Mutating a nanobody against a DUF1488 protein

The target is a DUF1488 domain-containing protein from Hyphomicrobiales, possibly one domain of a longer chain.

Target sequence: MKLEAIETNYTDVLDGVAFSMGCAGMRVVVIVTNEALVRMGLPMEDARRDPFLKEHLPLWQEIASAKFERGNYENRGSRVRILPRDLALVQFSRAS

Starting nanobody (VHH), 120 residues: QVQLQESGGGLVQAGGSLRLSCAASGSTYRLPWFGWYRQAPGKEREQVAGILGLLTTNYADSVKGRFTISRDNDTVYLQMNSLKPEDTAVYYCAAMTPRDLVRRGKPDYWGQGTQVTVSS

This is the structural model for those sequences.
Amino acid sequence: MKLEAIETNYTDVLDGVAFSMGCAGMRVVVIVTNEALVRMGLPMEDARRDPFLKEHLPLWQEIASAKFERGNYENRGSRVRILPRDLALVQFSRAS
Amino acid sequence: QVQLQESGGGLVQAGGSLRLSCAASGSTYRLPWFGWYRQAPGKEREQVAGILGLLTTNYADSVKGRFTISRDNDTVYLQMNSLKPEDTAVYYCAAMTPRDLVRRGKPDYWGQGTQVTVSS
Repeated sequence: MKLEAIETNYTDVLDGVAFSMGCAGMRVVVIVTNEALVRMGLPMEDARRDPFLKEHLPLWQEIASAKFERGNYENRGSRVRILPRDLALVQFSRAS
Repeated sequence: QVQLQESGGGLVQAGGSLRLSCAASGSTYRLPWFGWYRQAPGKEREQVAGILGLLTTNYADSVKGRFTISRDNDTVYLQMNSLKPEDTAVYYCAAMTPRDLVRRGKPDYWGQGTQVTVSS
């Protein structure tokens, strides 16, 4: 089963930010950990935080989907946690 | 509008070192990925190094162990050690948006390039 993008907002949680995705009509919570946010370069300036989170949402969704497809989830599949090491799941493209 | 500005190129003898810098400006958010590419005369442009976020790196086989990409916020570096004449090329800094990465697209933003020449 593959995660699907759904309408969502970020919510601050103890260890990061959370947003939602769907799977076969079920809600799956994705937590981007504070350490993963810092590793990706979360700006220290408050004014730059929301644009960073908004523009990176597709990237977090891609990483969460990759983890979910591999069975790397918690709470019987209802939660996916993105850790710093998960950034390695992003593949790079060649120059045009 | 994002702009990338390279610096640090030049002429160096084989076995020497150079450090390239790339300053990114004009983005409302911190870009997730930067890379260094090079193009020698008569050859296609090739990726030599990439960095995702602040610390996650990858390298072309031809430069592994000799080149190191690093990043300090919106400035990206390429430390080039044990340089060889075959490293002679124009080096370009490039950046990807999150959408570029997800779609496995090509970098949206490129610098003008900086010449590196390694004499034997």

The site includes the target's helical residues Arg39, Met40, Pro51, Phe52, Glu55, His56, Leu59, Glu62 and Leu87, along with Gly41 and the C-terminal tail around Val90 and Phe92. Numbering runs sequentially along each chain, without an antibody scheme, and mutations are always in the binder. All structures and effects on binding described here are computed predictions, not laboratory measurements.

1. Problem: Is the interaction with the target likely to be reinforced by Ile51→Thr + Leu52→Lys? Solution: No, it is predicted to be badly undermined. In CDR2, Leu52 rests against target Met40, Leu87, Val90 and Phe92, while Ile51 only grazes that phenylalanine. The variant cannot be placed reliably. Burying a charge in this hydrophobic patch is a plausible cause, though neither mutation is tested alone. The starting sequence remains the working design.

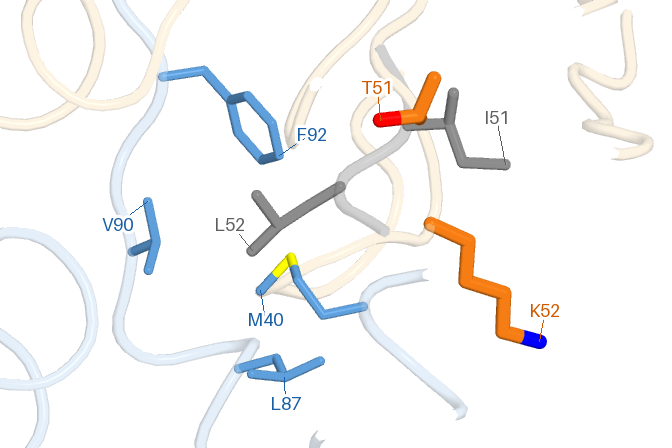
Ile51→Thr + Leu52→Lys is overlaid on the earlier pose, with old side chains gray, new ones orange, and target Met40, Leu87, Val90 and Phe92 blue. Throughout, dashed lines are the polar contacts of just the one model drawn; the text follows the consensus of the predictions, so the two can differ.

2. Problem: Is Tyr29→Phe + Leu55→Ala + Arg104→Pro worth synthesizing for tighter binding? Solution: No, it is predicted to bind worse. Phe29 in CDR1 keeps tyrosine's contacts with target Glu55 and His56 but loses target Pro51. Ala55 in CDR2 hardly reaches target Arg39, where leucine packed, and Pro104 in CDR3 gives up a salt bridge to target Glu62. Any of these losses could contribute.

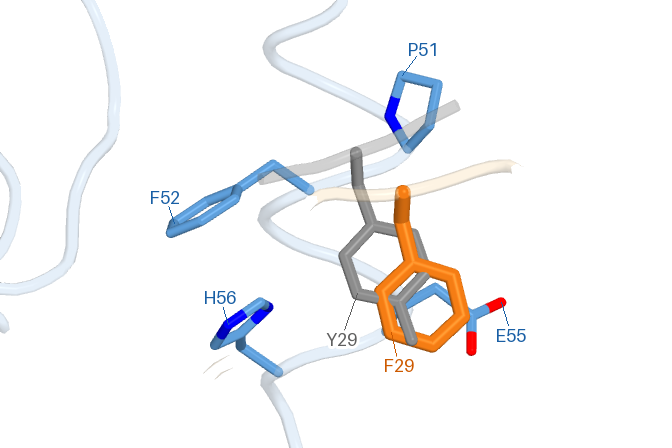
Tyr29→Phe is shown with target Pro51, Phe52, Glu55 and His56.

3. Problem: Does Thr28→Leu + Leu101→Tyr weaken the interaction? Solution: Yes, the predicted weakening is severe, and no dependable pose emerges. Thr28 in CDR1 only skims target Arg48 and Pro51, whereas Leu101 in CDR3 sits against target Leu59 and Val90. Tyrosine may be too bulky for that spot, although its effect cannot be separated from its partner's.

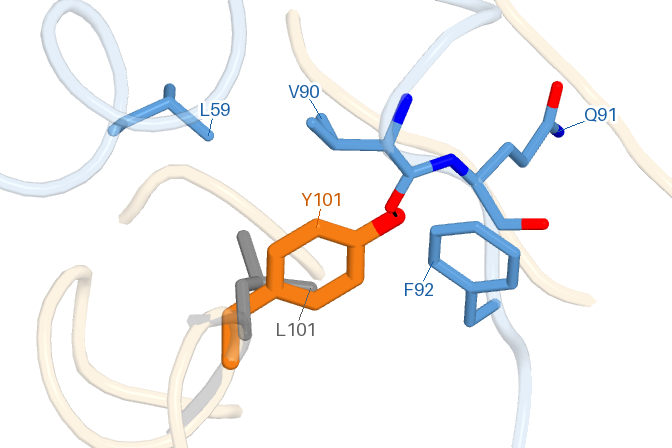
Leu101→Tyr is shown with target Leu59, Val90, Gln91 and Phe92.

4. Problem: Is the Leu101→Val variant expected to keep, gain or lose binding? Solution: It is expected to gain binding. Valine retains leucine's contacts with target Leu59 and Val90, and the binder's neighbouring Val102 now reaches target Glu62. A shorter hydrophobic side chain may let CDR3 settle more snugly against the helix. This variant becomes the working design.

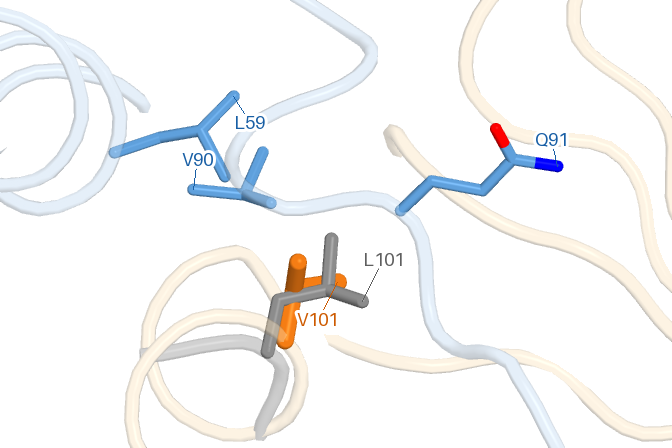
Leu101→Val is shown with target Leu59, Val90 and Gln91.

5. Problem: How does Tyr29→Trp + Leu54→Gly + Pro98→Val stack up against the working design? Solution: Far behind in predicted binding, with no trustworthy pose. All three loops are altered where they meet the target. Tyr29 lies against target Pro51, Phe52, Glu55 and His56, and Pro98 shares the last two. Leu54 makes a backbone-to-backbone hydrogen bond with target Arg39. Tryptophan may crowd its site, while adding glycine and removing proline may loosen the loops.

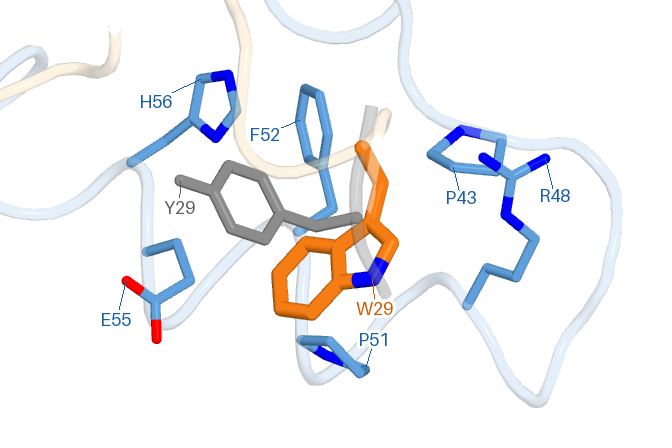
Tyr29→Trp is overlaid on the earlier pose near target Pro51, Phe52, Glu55 and His56.

6. Problem: Is Pro32→Asp + Leu54→Tyr + Asn58→Thr likely to reinforce the interaction? Solution: No, the modelled interaction is greatly undermined, and the binder's placement is uncertain. In the working design, Pro32 of CDR1 contacts target His56, Leu54 covers target Gly41, and Asn58 brushes the target's tail. A partly buried aspartate or an oversized ring in CDR2 could be responsible.

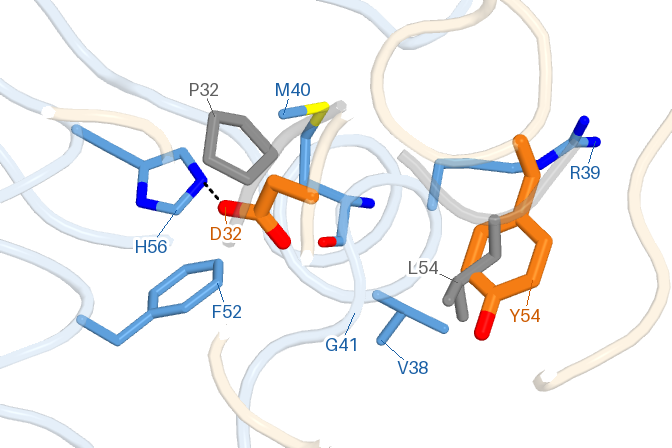
Leu54→Tyr + Pro32→Asp is shown with target Arg39, Met40, Gly41, Phe52 and His56.

7. Problem: If the goal is tighter binding, is Pro32→Ala + Leu55→Asp + Thr56→Ile worth making? Solution: Yes, it is predicted to bind better. In CDR2, Asp55 replaces leucine's packing against target Arg39 with a salt bridge. Ile56 keeps threonine's contact with target Gln91 and adds target Arg39 and Leu87, while Ala32 eases away from target His56. The pose shifts: binder Arg30 trades a hydrogen bond to the target's Gly41 backbone for a salt bridge with target Glu55, and binder Tyr29 leaves target Glu55 and His56. Charge pairing and added packing probably help, but no single mutation can take the credit. All three are carried forward.

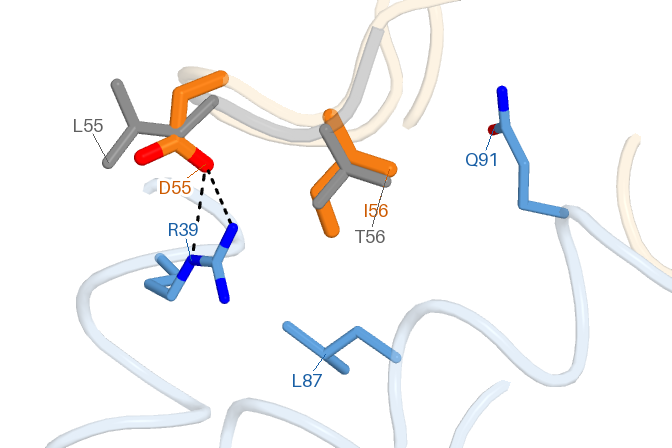
Thr56→Ile + Leu55→Asp is shown with target Arg39, Leu87 and Gln91.

8. Problem: Does Ala32→Lys weaken the interaction? Solution: Yes, it is predicted to weaken it greatly. Alanine sits in light contact with target Met40 and His56, and with lysine there is no reliable pose. Since this is the only mutation, the position appears unable to accommodate so long a side chain, its positive charge, or both.

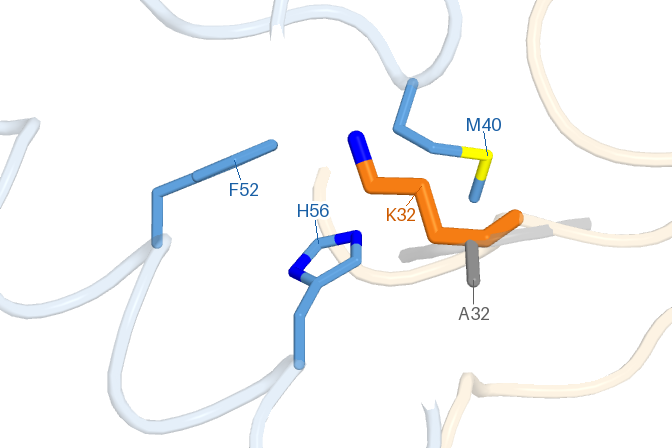
Ala32→Lys is shown with target Met40, Phe52 and His56.

9. Problem: Should Pro98→Arg be expected to keep, gain or lose binding? Solution: A large loss is expected. Proline presses against target Glu55 and His56, whereas the arginine variant finds no convincing placement. A nearby glutamate does not guarantee a useful salt bridge: proline's compact shape and its restraint of CDR3 probably matter more.

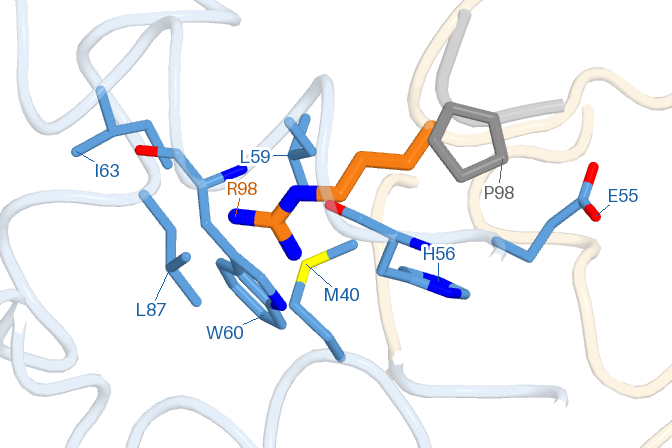
Pro98→Arg is overlaid on the earlier pose near target Met40, Glu55, His56 and Leu59.

10. Problem: How does Tyr29→Val + Asp55→Glu compare with the working design? Solution: Behind it in computed binding. Val29 keeps contact with target Arg48 but loses target Pro51 and Phe52, which the aromatic ring covered. The binder's new Glu55 preserves the salt bridge to target Arg39 and also lies against it, while binder Ile56 loses contact with that arginine. Lost packing in either loop could explain the decline.

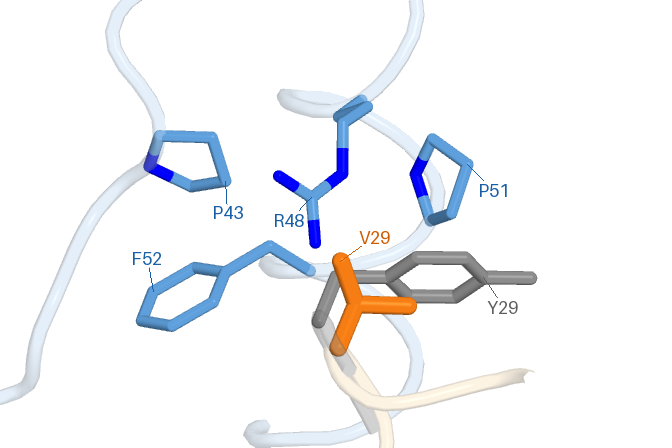
Tyr29→Val is shown with target Pro43, Arg48, Pro51 and Phe52.

11. Problem: Is the interaction likely to be reinforced by Val102→His? Solution: No, it is predicted to be sharply undermined. Valine in CDR3 contacts target Leu59 and Glu62; histidine keeps the glutamate but exchanges the leucine for target Pro58. The pose shifts, and new contacts of binder Trp33 and Leu52 with the target's tail do not compensate. The larger, more polar ring seems poorly suited to lie against the target's leucine.

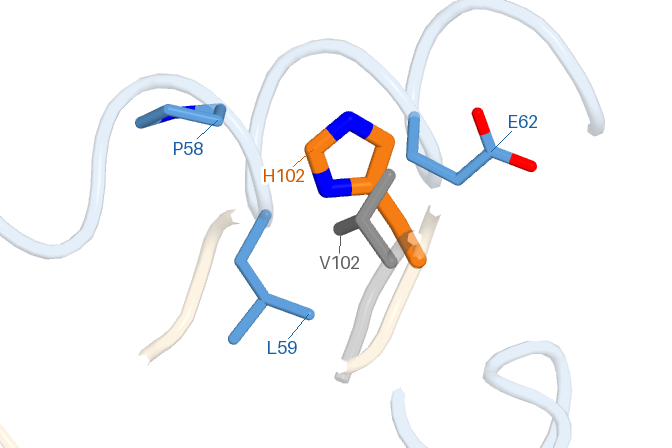
Val102→His is shown with target Pro58, Leu59 and Glu62.

12. Problem: Is Gly26→Trp + Arg104→Glu worth synthesizing for tighter binding? Solution: No, weaker binding is predicted. The backbone of Gly26 in CDR1 hydrogen-bonds to target Arg48, and Arg104 by now only brushes target Ser93 and Arg94. Neither replacement holds a steady contact. Losing the hydrogen bond or glycine's flexibility may hurt, as may the charge reversal in CDR3.

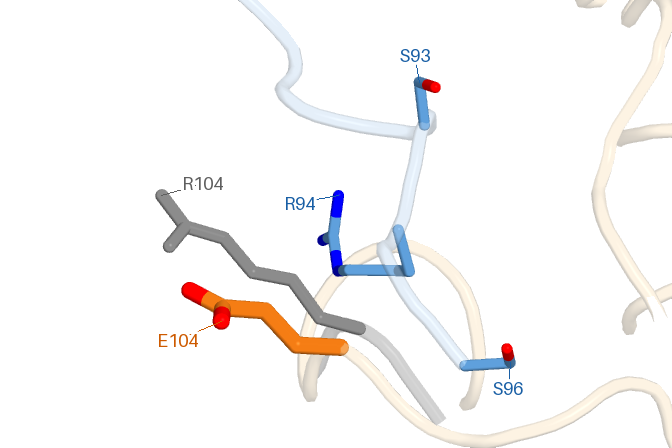
Arg104→Glu is shown with target Ser93, Arg94 and Ser96.

13. Problem: Does Arg30→Ile + Gly53→Ser + Met96→Val weaken the interaction? Solution: Yes, heavily so in the prediction, which leaves the pose unresolved. Isoleucine in CDR1 cannot reproduce Arg30's salt bridge to target Glu55. Gly53 in CDR2 lies beside target Arg39 and Met40, where even serine may lack room. Met96 in CDR3 has no lasting target contact, though an indirect effect is possible.

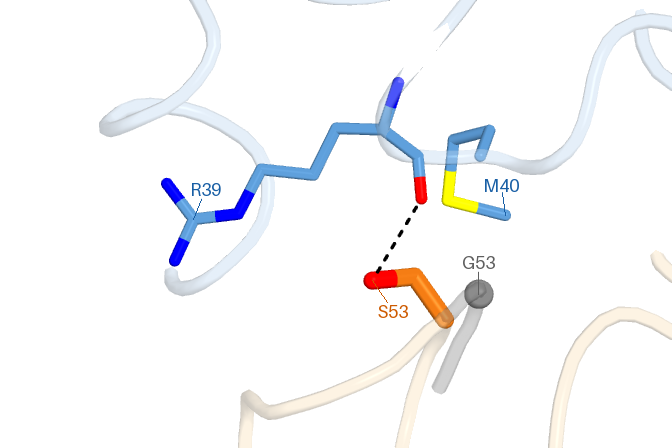
Gly53→Ser is shown with target Arg39 and Met40.

14. Problem: Is Leu31→Phe + Gly53→Ala expected to keep, gain or lose binding? Solution: It is expected to lose a great deal. In CDR1, Phe31 only grazes target His56, as leucine did. Ala53 now presses on target Met40, binder Leu52 loses that contact, and in the shifted pose binder Arg30 loses its salt bridge to target Glu55. Together with the serine variant, this suggests that position 53 prefers glycine, although neither variant isolates it.

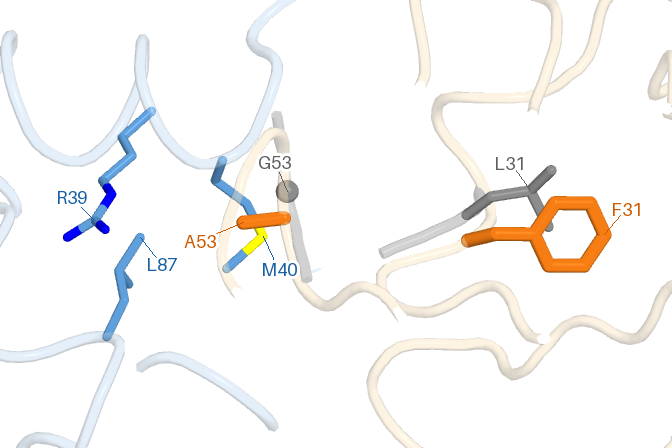
Gly53→Ala + Leu31→Phe is shown with target Arg39, Met40 and Leu87.

15. Problem: How does Ala32→Tyr + Thr57→Asp stack up against the working design? Solution: Far behind in predicted binding, without a credible pose. Ala32 lightly meets target Met40 and His56, and Thr57 in CDR2 skims target Gln91. Crowding by tyrosine would agree with the result for lysine at position 32, but the new aspartate may also contribute.

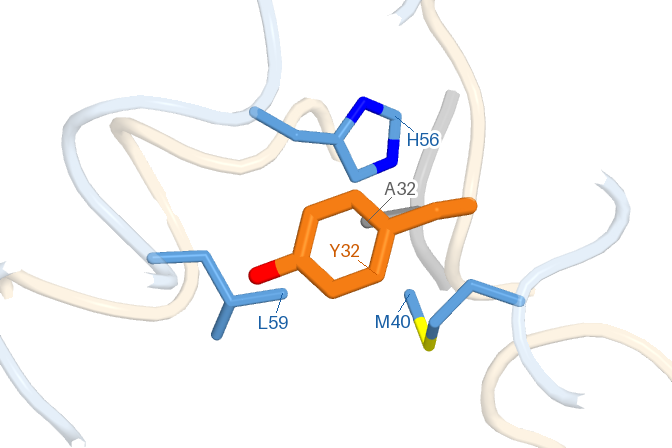
Ala32→Tyr is shown with target Met40, His56 and Leu59.

16. Problem: Is Arg30→Ser + Leu54→Phe likely to reinforce the interaction? Solution: No, it is predicted to undermine it severely. Ser30 still touches target Glu55 but cannot form the salt bridge. Phe54 keeps the backbone hydrogen bond to target Arg39 and the contact with target Gly41, while its other packing moves from that arginine to target Met40 and the pose shifts. Both the missing charge pair and the bulkier ring are plausible causes.

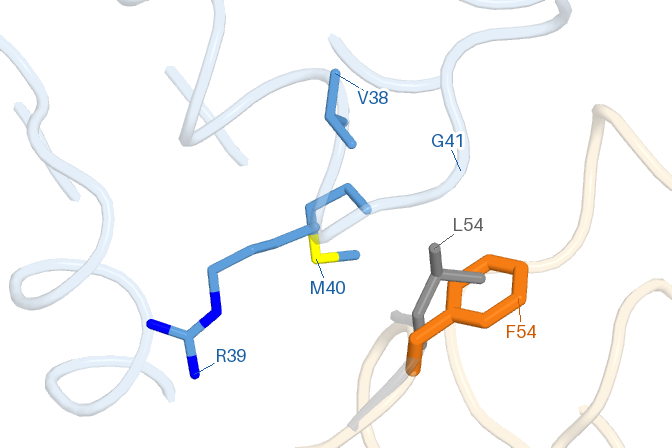
Leu54→Phe is shown with target Val38, Arg39, Met40 and Gly41.

17. Problem: Is Asp55→Arg + Pro98→Ile worth making for tighter binding? Solution: No, it is predicted to bind far worse, and it cannot be positioned with confidence. Arg55 puts a like charge where aspartate paired with target Arg39, which probably causes repulsion. Ile98 removes the proline lying against target Glu55 and His56, as did the unfavorable valine and arginine variants.

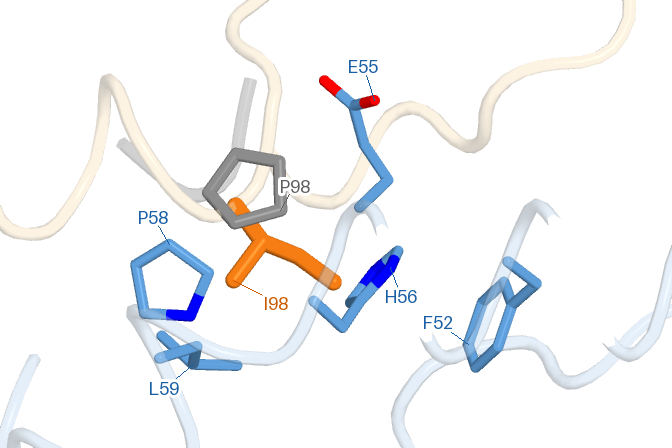
Pro98→Ile is overlaid on the earlier pose near target Glu55, His56, Pro58 and Leu59.

18. Problem: Does Met96→Asp + Arg99→Trp weaken the interaction? Solution: Yes, the computed interaction is much weaker. In CDR3, Asp96 gains a salt bridge to target Arg94 where methionine had no steady partner, and Trp99 rests on target Pro58, which arginine hardly reached. The pose shifts, but these added contacts do not explain the loss.

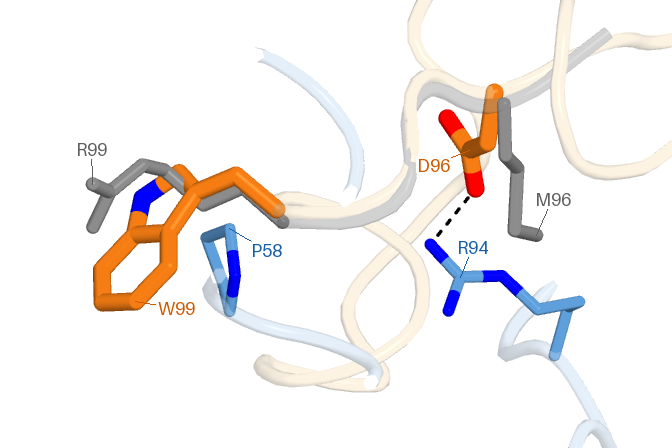
Arg99→Trp + Met96→Asp is shown with target Pro58 and Arg94.

19. Problem: Is Asp100→Ser + Lys106→Pro expected to keep, gain or lose binding? Solution: It is expected to gain binding. Neither CDR3 position holds a steady target contact before or after. Elsewhere, binder Pro98 gains contact with target Leu59, and binder Asn58 loses a hydrogen bond to target Gln91. The benefit may come indirectly from the loop's shape or stiffness, which the contacts cannot establish. This variant becomes the working design.

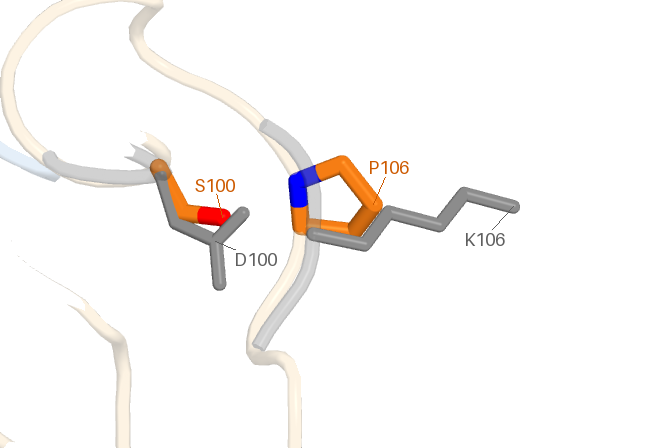
Lys106→Pro + Asp100→Ser is shown, with no target residue close enough to draw.

The best design overall carries Pro32→Ala + Leu55→Asp + Thr56→Ile + Asp100→Ser + Leu101→Val + Lys106→Pro. It is predicted to bind far better than the start, with a confidently modelled interface.

Final sequence: QVQLQESGGGLVQAGGSLRLSCAASGSTYRLAWFGWYRQAPGKEREQVAGILGLDITNYADSVKGRFTISRDNDTVYLQMNSLKPEDTAVYYCAAMTPRSVVRRGPPDYWGQGTQVTVSS

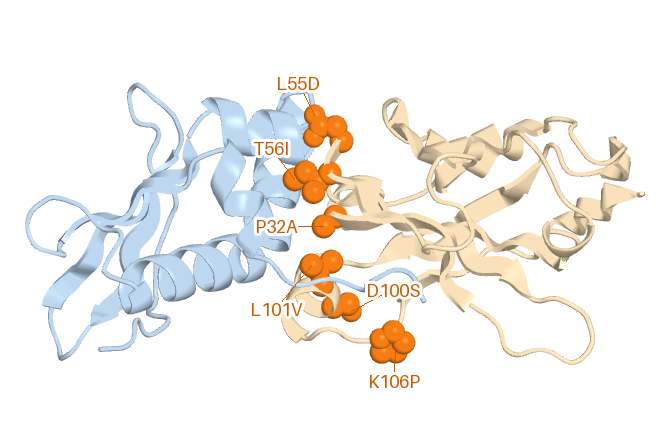
The final complex is shown with the target pale blue, the binder pale orange, and side chains that differ from the start as orange spheres.

The predictions favor a binder that combines compact hydrophobic packing with charges matched to target Arg39 and Glu55. In CDR1, they favor Tyr29 against target Pro51 and Phe52, and Arg30 paired with target Glu55. In CDR2, they favor Leu52 on target Met40, Leu54 over target Gly41 with its backbone bonded to target Arg39, Asp55 paired with that arginine, and Ile56 reaching target Leu87. In CDR3, they favor Pro98 against target Glu55, His56 and Leu59, Val102 against target Leu59 and Glu62, and valine over leucine at 101. The binder's Ser100 and Pro106, tested only together, seem to help from outside the interface.

The predictions disfavor large side chains at binder position 32, replacing Pro98, and histidine at 102. With less certainty, because the mutations come in combinations, they also disfavor a charge at binder position 52, any side chain at 53, aromatic rings at 54 or 101, a positive charge at 55, and losing Arg30. Extra contacts with the target's tail do not by themselves signal better predicted binding.